Our target was a polyketide biosynthesis acyl carrier protein from Actinomycetes: MNQVEQAVRAAIVEILPDLPAAEITRDKSLRDLGADSVDRVEIISLLLHRLERAEPISNFAHIPDIGALIEHLSRGNS

Our starting binder was this nanobody: QVQLQESGGGLVQAGGSLRLSCAASGNTSSISATGWYRQAPGKERELVAGITSIGITVYADSVKGRFTISRDNAKNTVYLQMNSLKPEDTAVYYCAVRVRYYGGGSTTYRYWGQGTQVTVSS

A model of the two together, with the target as the first chain:
């Protein structure tokens, strides 16, 4: 599991602490995992901070699932 | 460890305005986000508006352009300004905070207020 995937999983568990880690699969969205709009902003903000990325949260509006989120954050940003 | 007090609810005519307040006390330094939620009879509770500790705001589509969330850090209070109120906005409004405790691992907890009734008559 790469550094980005580990960071994504950690941020989700941190914001949604009652969620079993096994439920986090690449085909699920944050909404599928029970995140409301505040939770999603918090997860993304935490990831941007920890991965030292300077991009707007609006870049994440059309990301459909955790797999796509990992792919986006694994690129050279933008 | 965080206590929340909502205020500002009441009865108002359609087209009117109310301002809800959510004052937090206790261990408030760990609050990462505050949200206003509402629940009408027979309906599920829905997020109305939220604001994070770094100032990012979100709104439900049904309230965009009419409601504004804001925060006064000196008073540990989050406000919901509700303008152009409609009968459909009638609900119990709850504030909730997300608190992140740093211990053996980071985790986030939610604390809820007791709710304040907003009734919009036509």
């Amino acid at each position: 599991m790469n550094q980005v995937e580990q960071a994504v999983r950690a941020a989700i568990v941190e914001i949604l602490p009652d969620l079993p880690a096994a439920e986090i699969t690449r085909d699920k969205s944050l909404r599928d995992l029970g995140a409301d709009s505040v939770d999603r902003v918090e997860i993304i903000s935490l990831l941007l901070h920890r991965l030292e990325r300077a991009e707007p949260i609006s870049n994440f509006a059309h990301i459909p699932d955790i797999g796509a989120l990992i792919e986006h954050l694994s690129r050279g940003n933008s | 460890q965080v206590q929340l007090q909502e205020s500002g609810g009441g009865l108002v005519q359609a087209g009117g305005s109310l301002r809800l307040s959510c004052a937090a006390s206790g261990n408030t330094s760990s609050i990462s986000a505050t949200g206003w939620y509402r629940q009408a009879p027979g309906k599920e509770r829905e997020l109305v508006a939220g604001i994070t500790s770094i100032g990012i705001t979100v709104y439900a589509d049904s309230v965009k352009g009419r409601f504004t969330i804001s925060r006064d850090n000196a008073k540990n209070t989050v406000y919901l300004q509700m303008n152009s109120l409609k009968p459909e906005d009638t609900a119990v409004y709850y504030c909730a905070v997300r608190v992140r405790y740093y211990g053996g691992g980071s985790t986030t907890y939610r604390y809820w207020g007791q709710g304040t009734q907003v009734t919009v008559s036509s």

Residues are numbered sequentially along each chain, without an antibody numbering scheme. Every structure and binding effect here was computed, and none was measured in a laboratory.

The site was largely helical and rich in acids: the target's Glu14, Asp36, Asp39 and Glu42 lay among its nonpolar Ile15, Val38, Val41 and Leu46. From the binder's CDR3, Arg98 formed salt bridges with Asp36 and Asp39, Arg110 with Asp39, and Arg100 with Glu14. Binder Ser106 and Thr108 also hydrogen-bonded to Glu14, while Ser32 in CDR1 reached Glu42 and framework Tyr37 reached Asp36. CDR2 rested against the target's Ser37, Val41 and Ile57. Each mutant was compared with the best design up to that point, which I'll call the parent.

The first mutant combined I56M, V58L, S106Y and T108R, and was predicted to weaken binding greatly. In the parent, Ile56 had touched target Val41 and Ile57, and Val58 had touched target Ser37. The CDR3 changes put bulky side chains where small hydroxyl residues had bonded to target Glu14. Crowding was possible, but the mutant had no reliable pose to inspect.

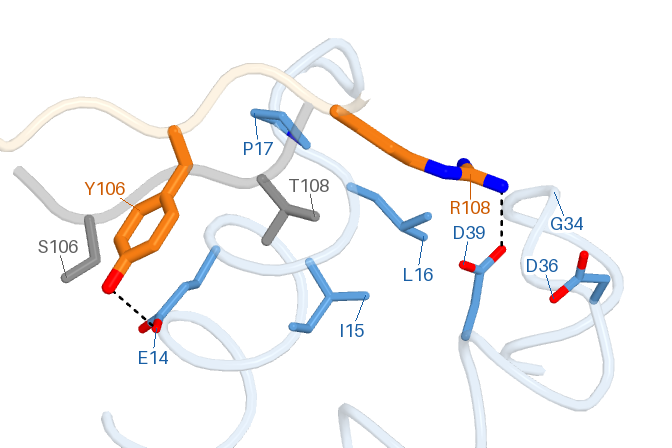
T108R and S106Y are shown with old side chains in gray and new ones in orange, near target residues in blue, including Glu14 and Ile15. Dashes in these pictures mark polar contacts in a single prediction; the text follows the consensus of the predictions, so the two can differ.

With S32L, R98K, T107S and R110S, predicted binding also fell sharply. Leucine could not supply Ser32's side-chain hydrogen bond to target Glu42, nor serine Arg110's salt bridge to target Asp39. Lysine preserved the charge at 98, and Thr107 had only grazed the target. The mutant could not be placed with confidence, so the cost of losing those polar partners remained an inference.

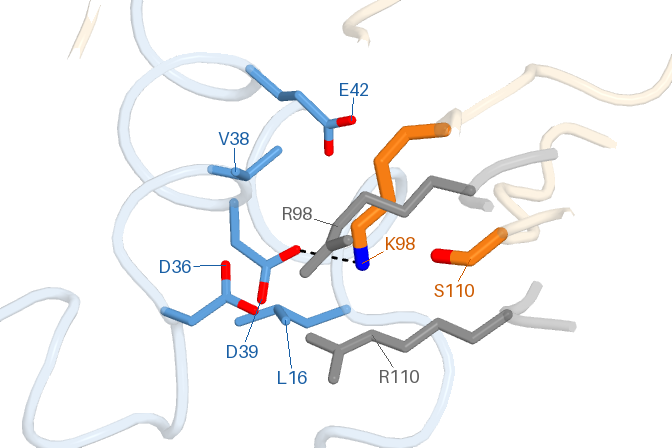
R98K and R110S appear beside target Asp36, Val38, Asp39 and Glu42.

Next came G50S, V58P, R98Q and T108A, together predicted to weaken binding severely. Glutamine removed the charge facing target Asp36 and Asp39, and alanine removed the hydroxyl beside target Glu14. In CDR2, serine added bulk near target Val38, and proline may have distorted the backbone. No dependable complex emerged to separate these effects.

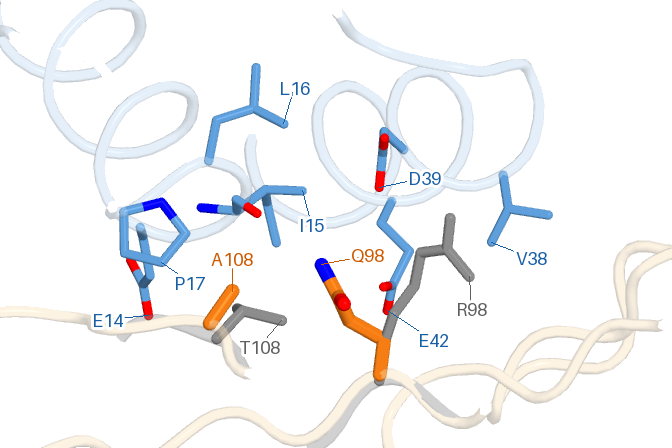
R98Q and T108A are laid onto the parent's pose, near target Glu14, Ile15, Val38 and Asp39.

The mutant carrying R98I, S106V, T107L and R110D was likewise expected to bind far more weakly. It gave up the arginines paired with target Asp39 and the serine hydroxyl bonded to target Glu14. Its pose was uncertain, but an aspartate at 110 could plausibly have repelled the acid that arginine had attracted.

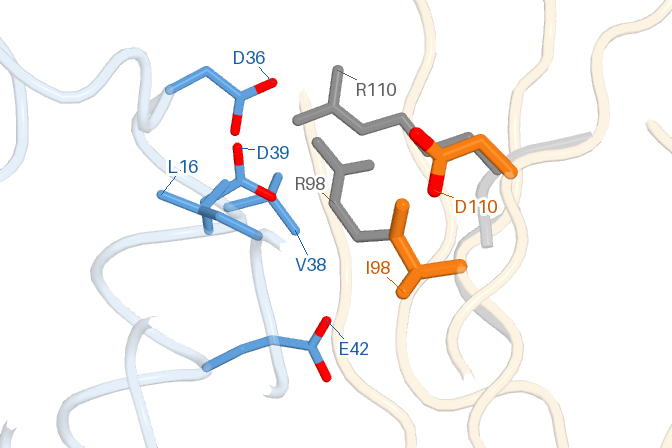
R98I and R110D are overlaid on the parent's pose, with target Asp36, Val38 and Asp39.

Combining S32T, R98T, S106N and T108K produced another large loss in predicted binding. All the original residues had bonded to target acids: Ser32 to Glu42, Arg98 to the aspartates, and Ser106 and Thr108 to Glu14. Adding a lysine apparently did not compensate for the disturbance, and no clear binding arrangement was found. The starting nanobody remained the parent.

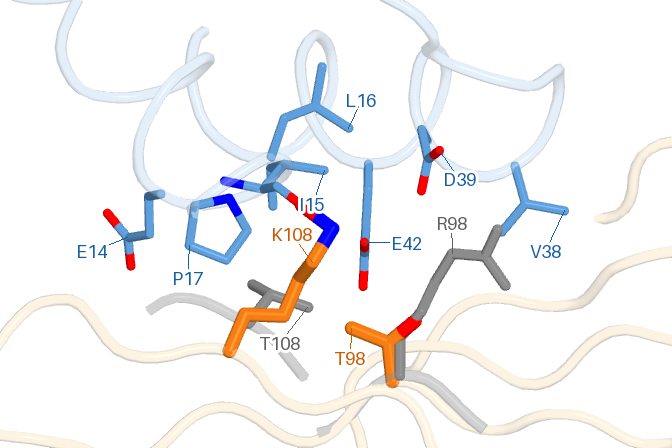
T108K and R98T are shown with target Glu14, Ile15, Val38 and Asp39.

Now consider R98F on its own, which was predicted to strengthen binding. Arg98 had made salt bridges to target Asp36 and Asp39 and touched Val38. Phe98 surrendered those bridges and lay against target Ile15, Val38 and Glu42. This suggested that, despite the surrounding charges, the spot offered a nonpolar surface suited to a flat ring.

The neighbours adjusted too. Binder Arg100 switched its salt bridge from target Glu14 to Glu42, binder Thr52 gained contact with target Val41, and binder Thr108 let go of Glu14's backbone. This mutant became the parent.

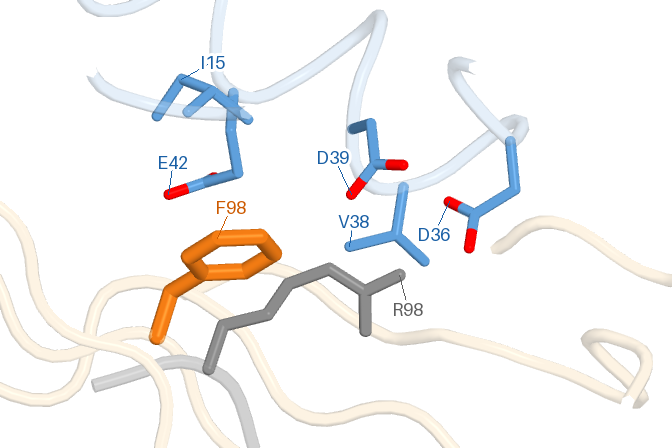
R98F is shown among target Ile15, Asp36, Val38, Asp39 and Glu42.

On that background, R100W, S106P, T108I and Y109K were predicted to strengthen binding further. Trp100 replaced the salt bridge to target Glu42 with a hydrogen bond and spread across target Ser45, Leu46 and His49. Ser106 had by then been bonding to target Arg50; proline kept the backbone hydrogen bond and added packing against Leu46, His49 and Arg50. Ile108 lost threonine's hydroxyl but retained a backbone hydrogen bond to target Glu14, nestling against Glu14, Ile15 and Glu42.

Position 109 made no lasting contact before or after, and framework Leu47 lost touch with target Ser37. Broader nonpolar coverage probably explained the gain, though no single change could be credited. All four were carried forward.

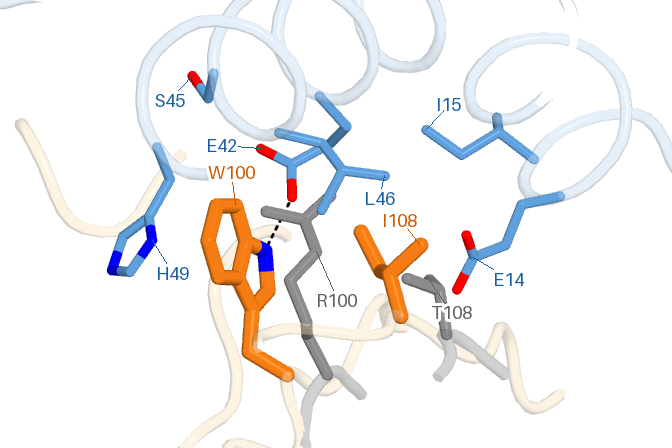
R100W and T108I appear with target Glu14, Ile15, Glu42, Ser45, Leu46 and His49.

T34S, in CDR1, left predicted binding essentially unchanged. Neither threonine nor serine engaged the target consistently, so removing a methyl group here seemed to matter little. The parent was kept.

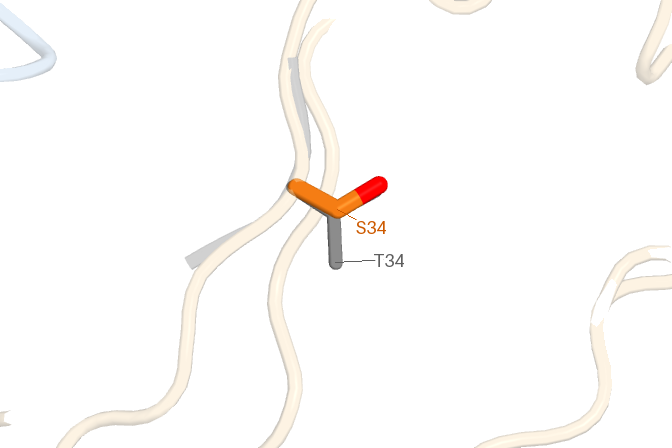
T34S is shown with no target residue near enough to draw.

A33D, G50S, F98L and P106Y together were predicted to weaken binding drastically. Ala33 had sat against target Glu42, so aspartate risked bringing like charges together. Leucine removed the ring at 98, tyrosine replaced the compact proline beside target His49 and Arg50, and serine enlarged position 50. Without a trustworthy pose, any of these could have contributed.

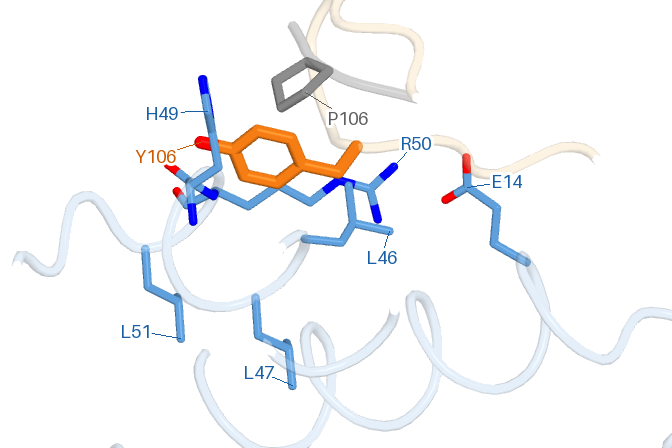
P106Y is laid onto the parent's pose, near target Leu46, His49 and Arg50.

For A33V, F98V, Y102S and I108V, the prediction was again much weaker binding. Val33 added contact with target Val38, but Val98 reached only Glu42, losing Ile15 and Val38. Val108 kept its hold on target Glu14 and picked up Leu46, while losing Ile15 and Glu42. Ser102 dropped tyrosine's contact with target His49, and binder Pro106 slipped from Leu46 and His49. The shorter side chains probably left too much surface uncovered, especially around the target's Ile15.

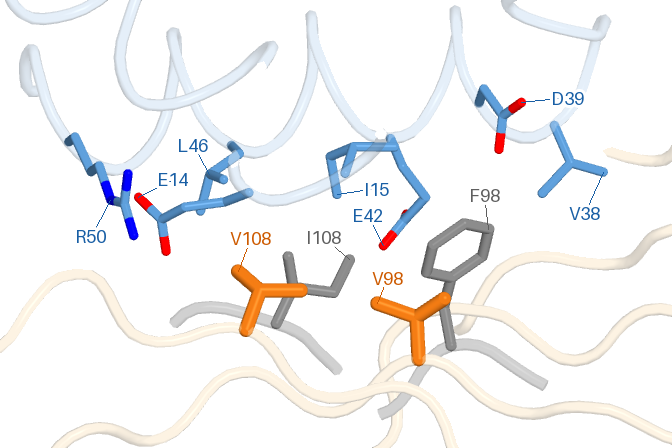
I108V and F98V are shown with target Glu14, Ile15, Val38, Glu42 and Leu46.

The next mutant, S30G, S32G, T34S and T57I, was predicted to strengthen binding. None of the new residues made a persistent target contact, and Gly32 even gave up serine's hydrogen bond to target Glu42. The gains appeared elsewhere in CDR2: Ser53 now bonded to Glu42 through its backbone and side chain, and Thr52 touched target Val38. Binder Pro106, meanwhile, lost target Leu46.

Perhaps the glycines let the loops settle differently, but contacts at the changed positions did not explain the result. T34S alone had been neutral. The whole set passed into the new parent.

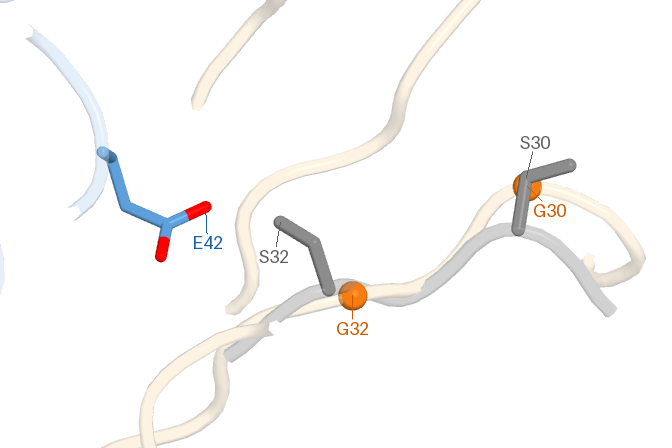
S32G and S30G are shown with target Glu42.

Introducing A33K, V58T, F98W and Y102P weakened predicted binding by a wide margin. Lysine might have seemed a natural partner for target Glu42, but it needed far more room than Ala33. Tryptophan similarly enlarged the ring facing target Ile15 and Val38, threonine added polarity beside target Ser37, and proline constrained CDR3. Poor fit was a reasonable guess, although the pose was unresolved.

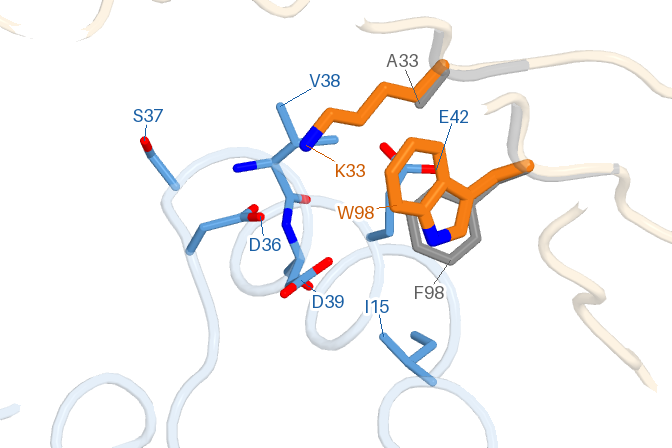
F98W and A33K are superimposed on the parent's pose, near target Ile15, Val38 and Glu42.

The single change I108Y was predicted to weaken binding greatly. Tyrosine kept the backbone hydrogen bond to target Glu14 and the contact with Ile15, but its packing shifted from Glu14 to Glu42, where it also made a hydrogen bond. At the same time, binder Phe98 and Trp100 lost their interactions with Glu42, and binder Thr52 lost target Val38. The larger side chain seemed to have won its new bond at its neighbours' expense.

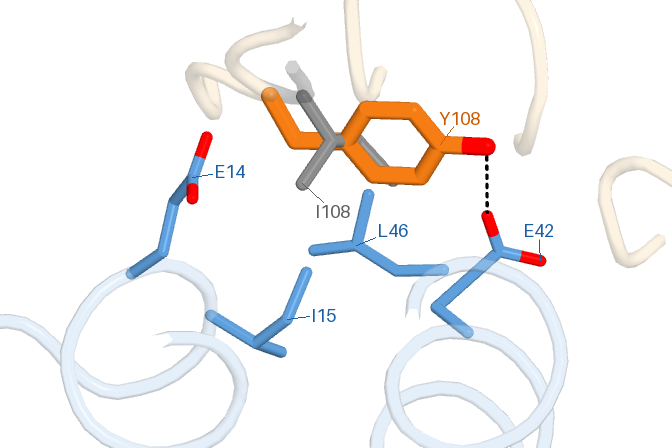
I108Y appears among target Glu14, Ile15, Glu42 and Leu46.

G50S, S53G, I54V and P106K gave a steep drop in computed binding. Glycine removed the Ser53 hydroxyl that had bonded to target Glu42, and valine shortened the side chain lying on target Val41 and Ile57. Lysine brought a positive charge to the position facing target Arg50. These were plausible liabilities, but no convincing pose was available to check them.

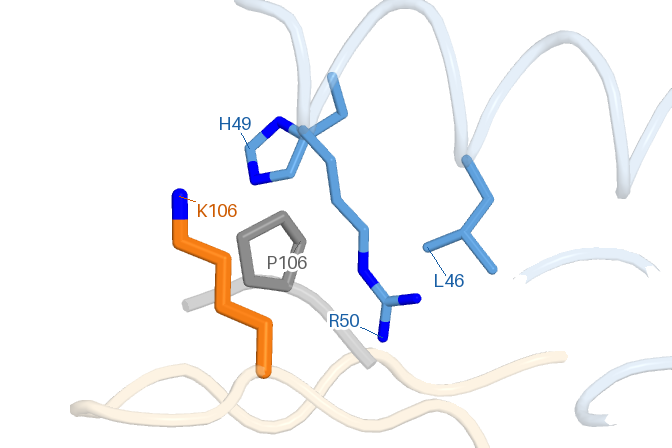
P106K is shown beside target Leu46, His49 and Arg50.

Another mutant, S53A, F98L, P106G and R110H, was predicted to bind much more weakly as well. It removed the hydroxyl at 53, the aromatic ring at 98 and the rigidity at 106. Arg110 had bonded to the backbone of target Ile15 and paired with Asp39, a role that a shorter, mostly neutral histidine would probably struggle to fill. Its placement on the target stayed uncertain.

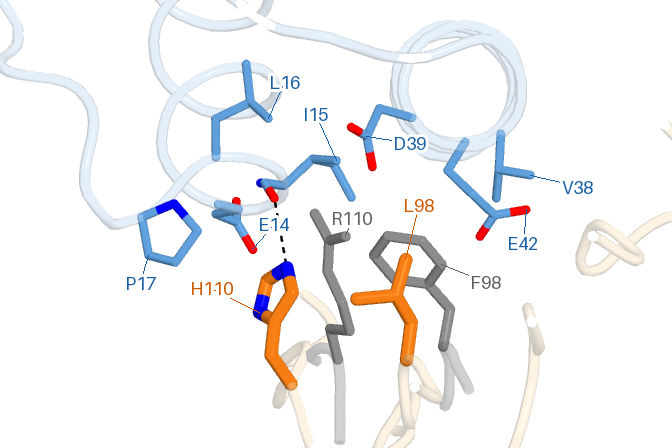
R110H and F98L appear with target Ile15, Val38, Asp39 and Glu42.

F98R, W100R, P106G and K109R were together predicted to weaken binding substantially. Arg98 regained a salt bridge to target Asp39 and bonded to the backbone of Ile15, but no longer covered Val38 or Glu42, and binder Arg110 lost its own bond to Ile15. Arg100 gave up tryptophan's broad contact and sat near the like charge of target Arg50. Gly106 merely brushed the target, position 109 stayed out of contact, and binder Ile108 gained target Leu46. Added positive charge apparently could not replace the lost packing.

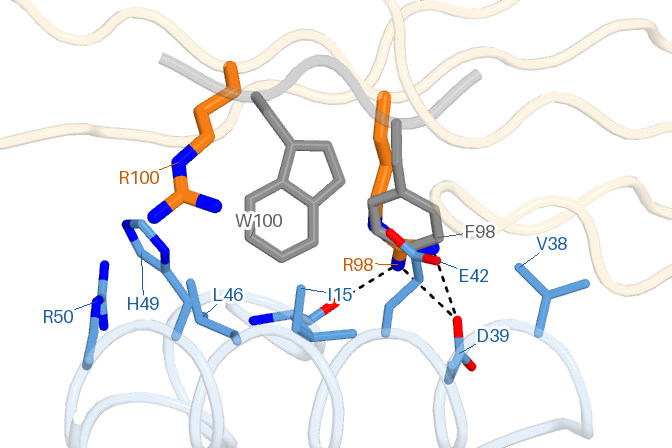
F98R and W100R are shown with target Ile15, Asp39, Glu42, Leu46 and Arg50.

The best design overall therefore carried S30G, S32G, T34S, T57I, R98F, R100W, S106P, T108I and Y109K. It had a confidently modelled interface and was predicted to bind far more strongly than the starting nanobody.

Its sequence was: QVQLQESGGGLVQAGGSLRLSCAASGNTSGIGASGWYRQAPGKERELVAGITSIGIIVYADSVKGRFTISRDNAKNTVYLQMNSLKPEDTAVYYCAVFVWYYGGGPTIKRYWGQGTQVTVSS

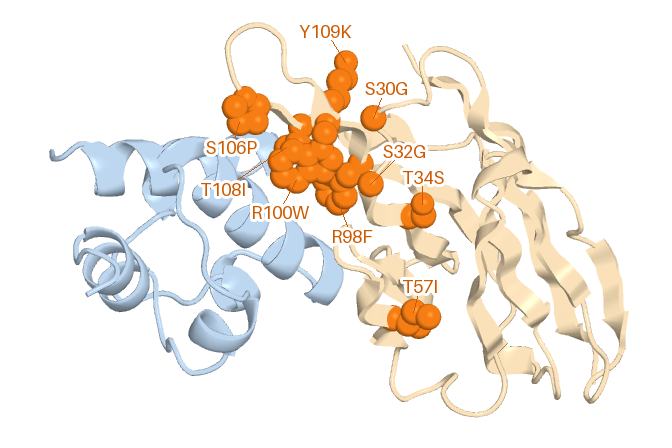
The whole final complex is shown with the target in pale blue, the binder in pale orange and the side chains that differ from the start as orange spheres.

So what did this target want from a binder? For all its acids, the predictions favored a closely fitted, largely nonpolar CDR3. That meant phenylalanine at 98 over target Ile15 and Val38, tryptophan at 100 along Ser45, Leu46 and His49, proline at 106 against His49 and Arg50, and isoleucine at 108 beside Glu14 and Ile15. Only Phe98's benefit was shown in isolation.

Around that core, the favored design kept polar partners for the target's acids: binder Tyr37 for Asp36, Ser53 for Glu42 and Arg110 for Asp39. It also kept a small alanine at 33, with binder Thr52, Ile54 and Val58 covering the target surface around Ser37, Val38 and Val41.

The predictions argued directly against tyrosine at 108. More tentatively, since these changes came in groups, they disfavored smaller aliphatic residues or tryptophan at 98, charged residues at 33, positive charge facing target Arg50, and replacing binder Gly50, Ser53 or Arg110.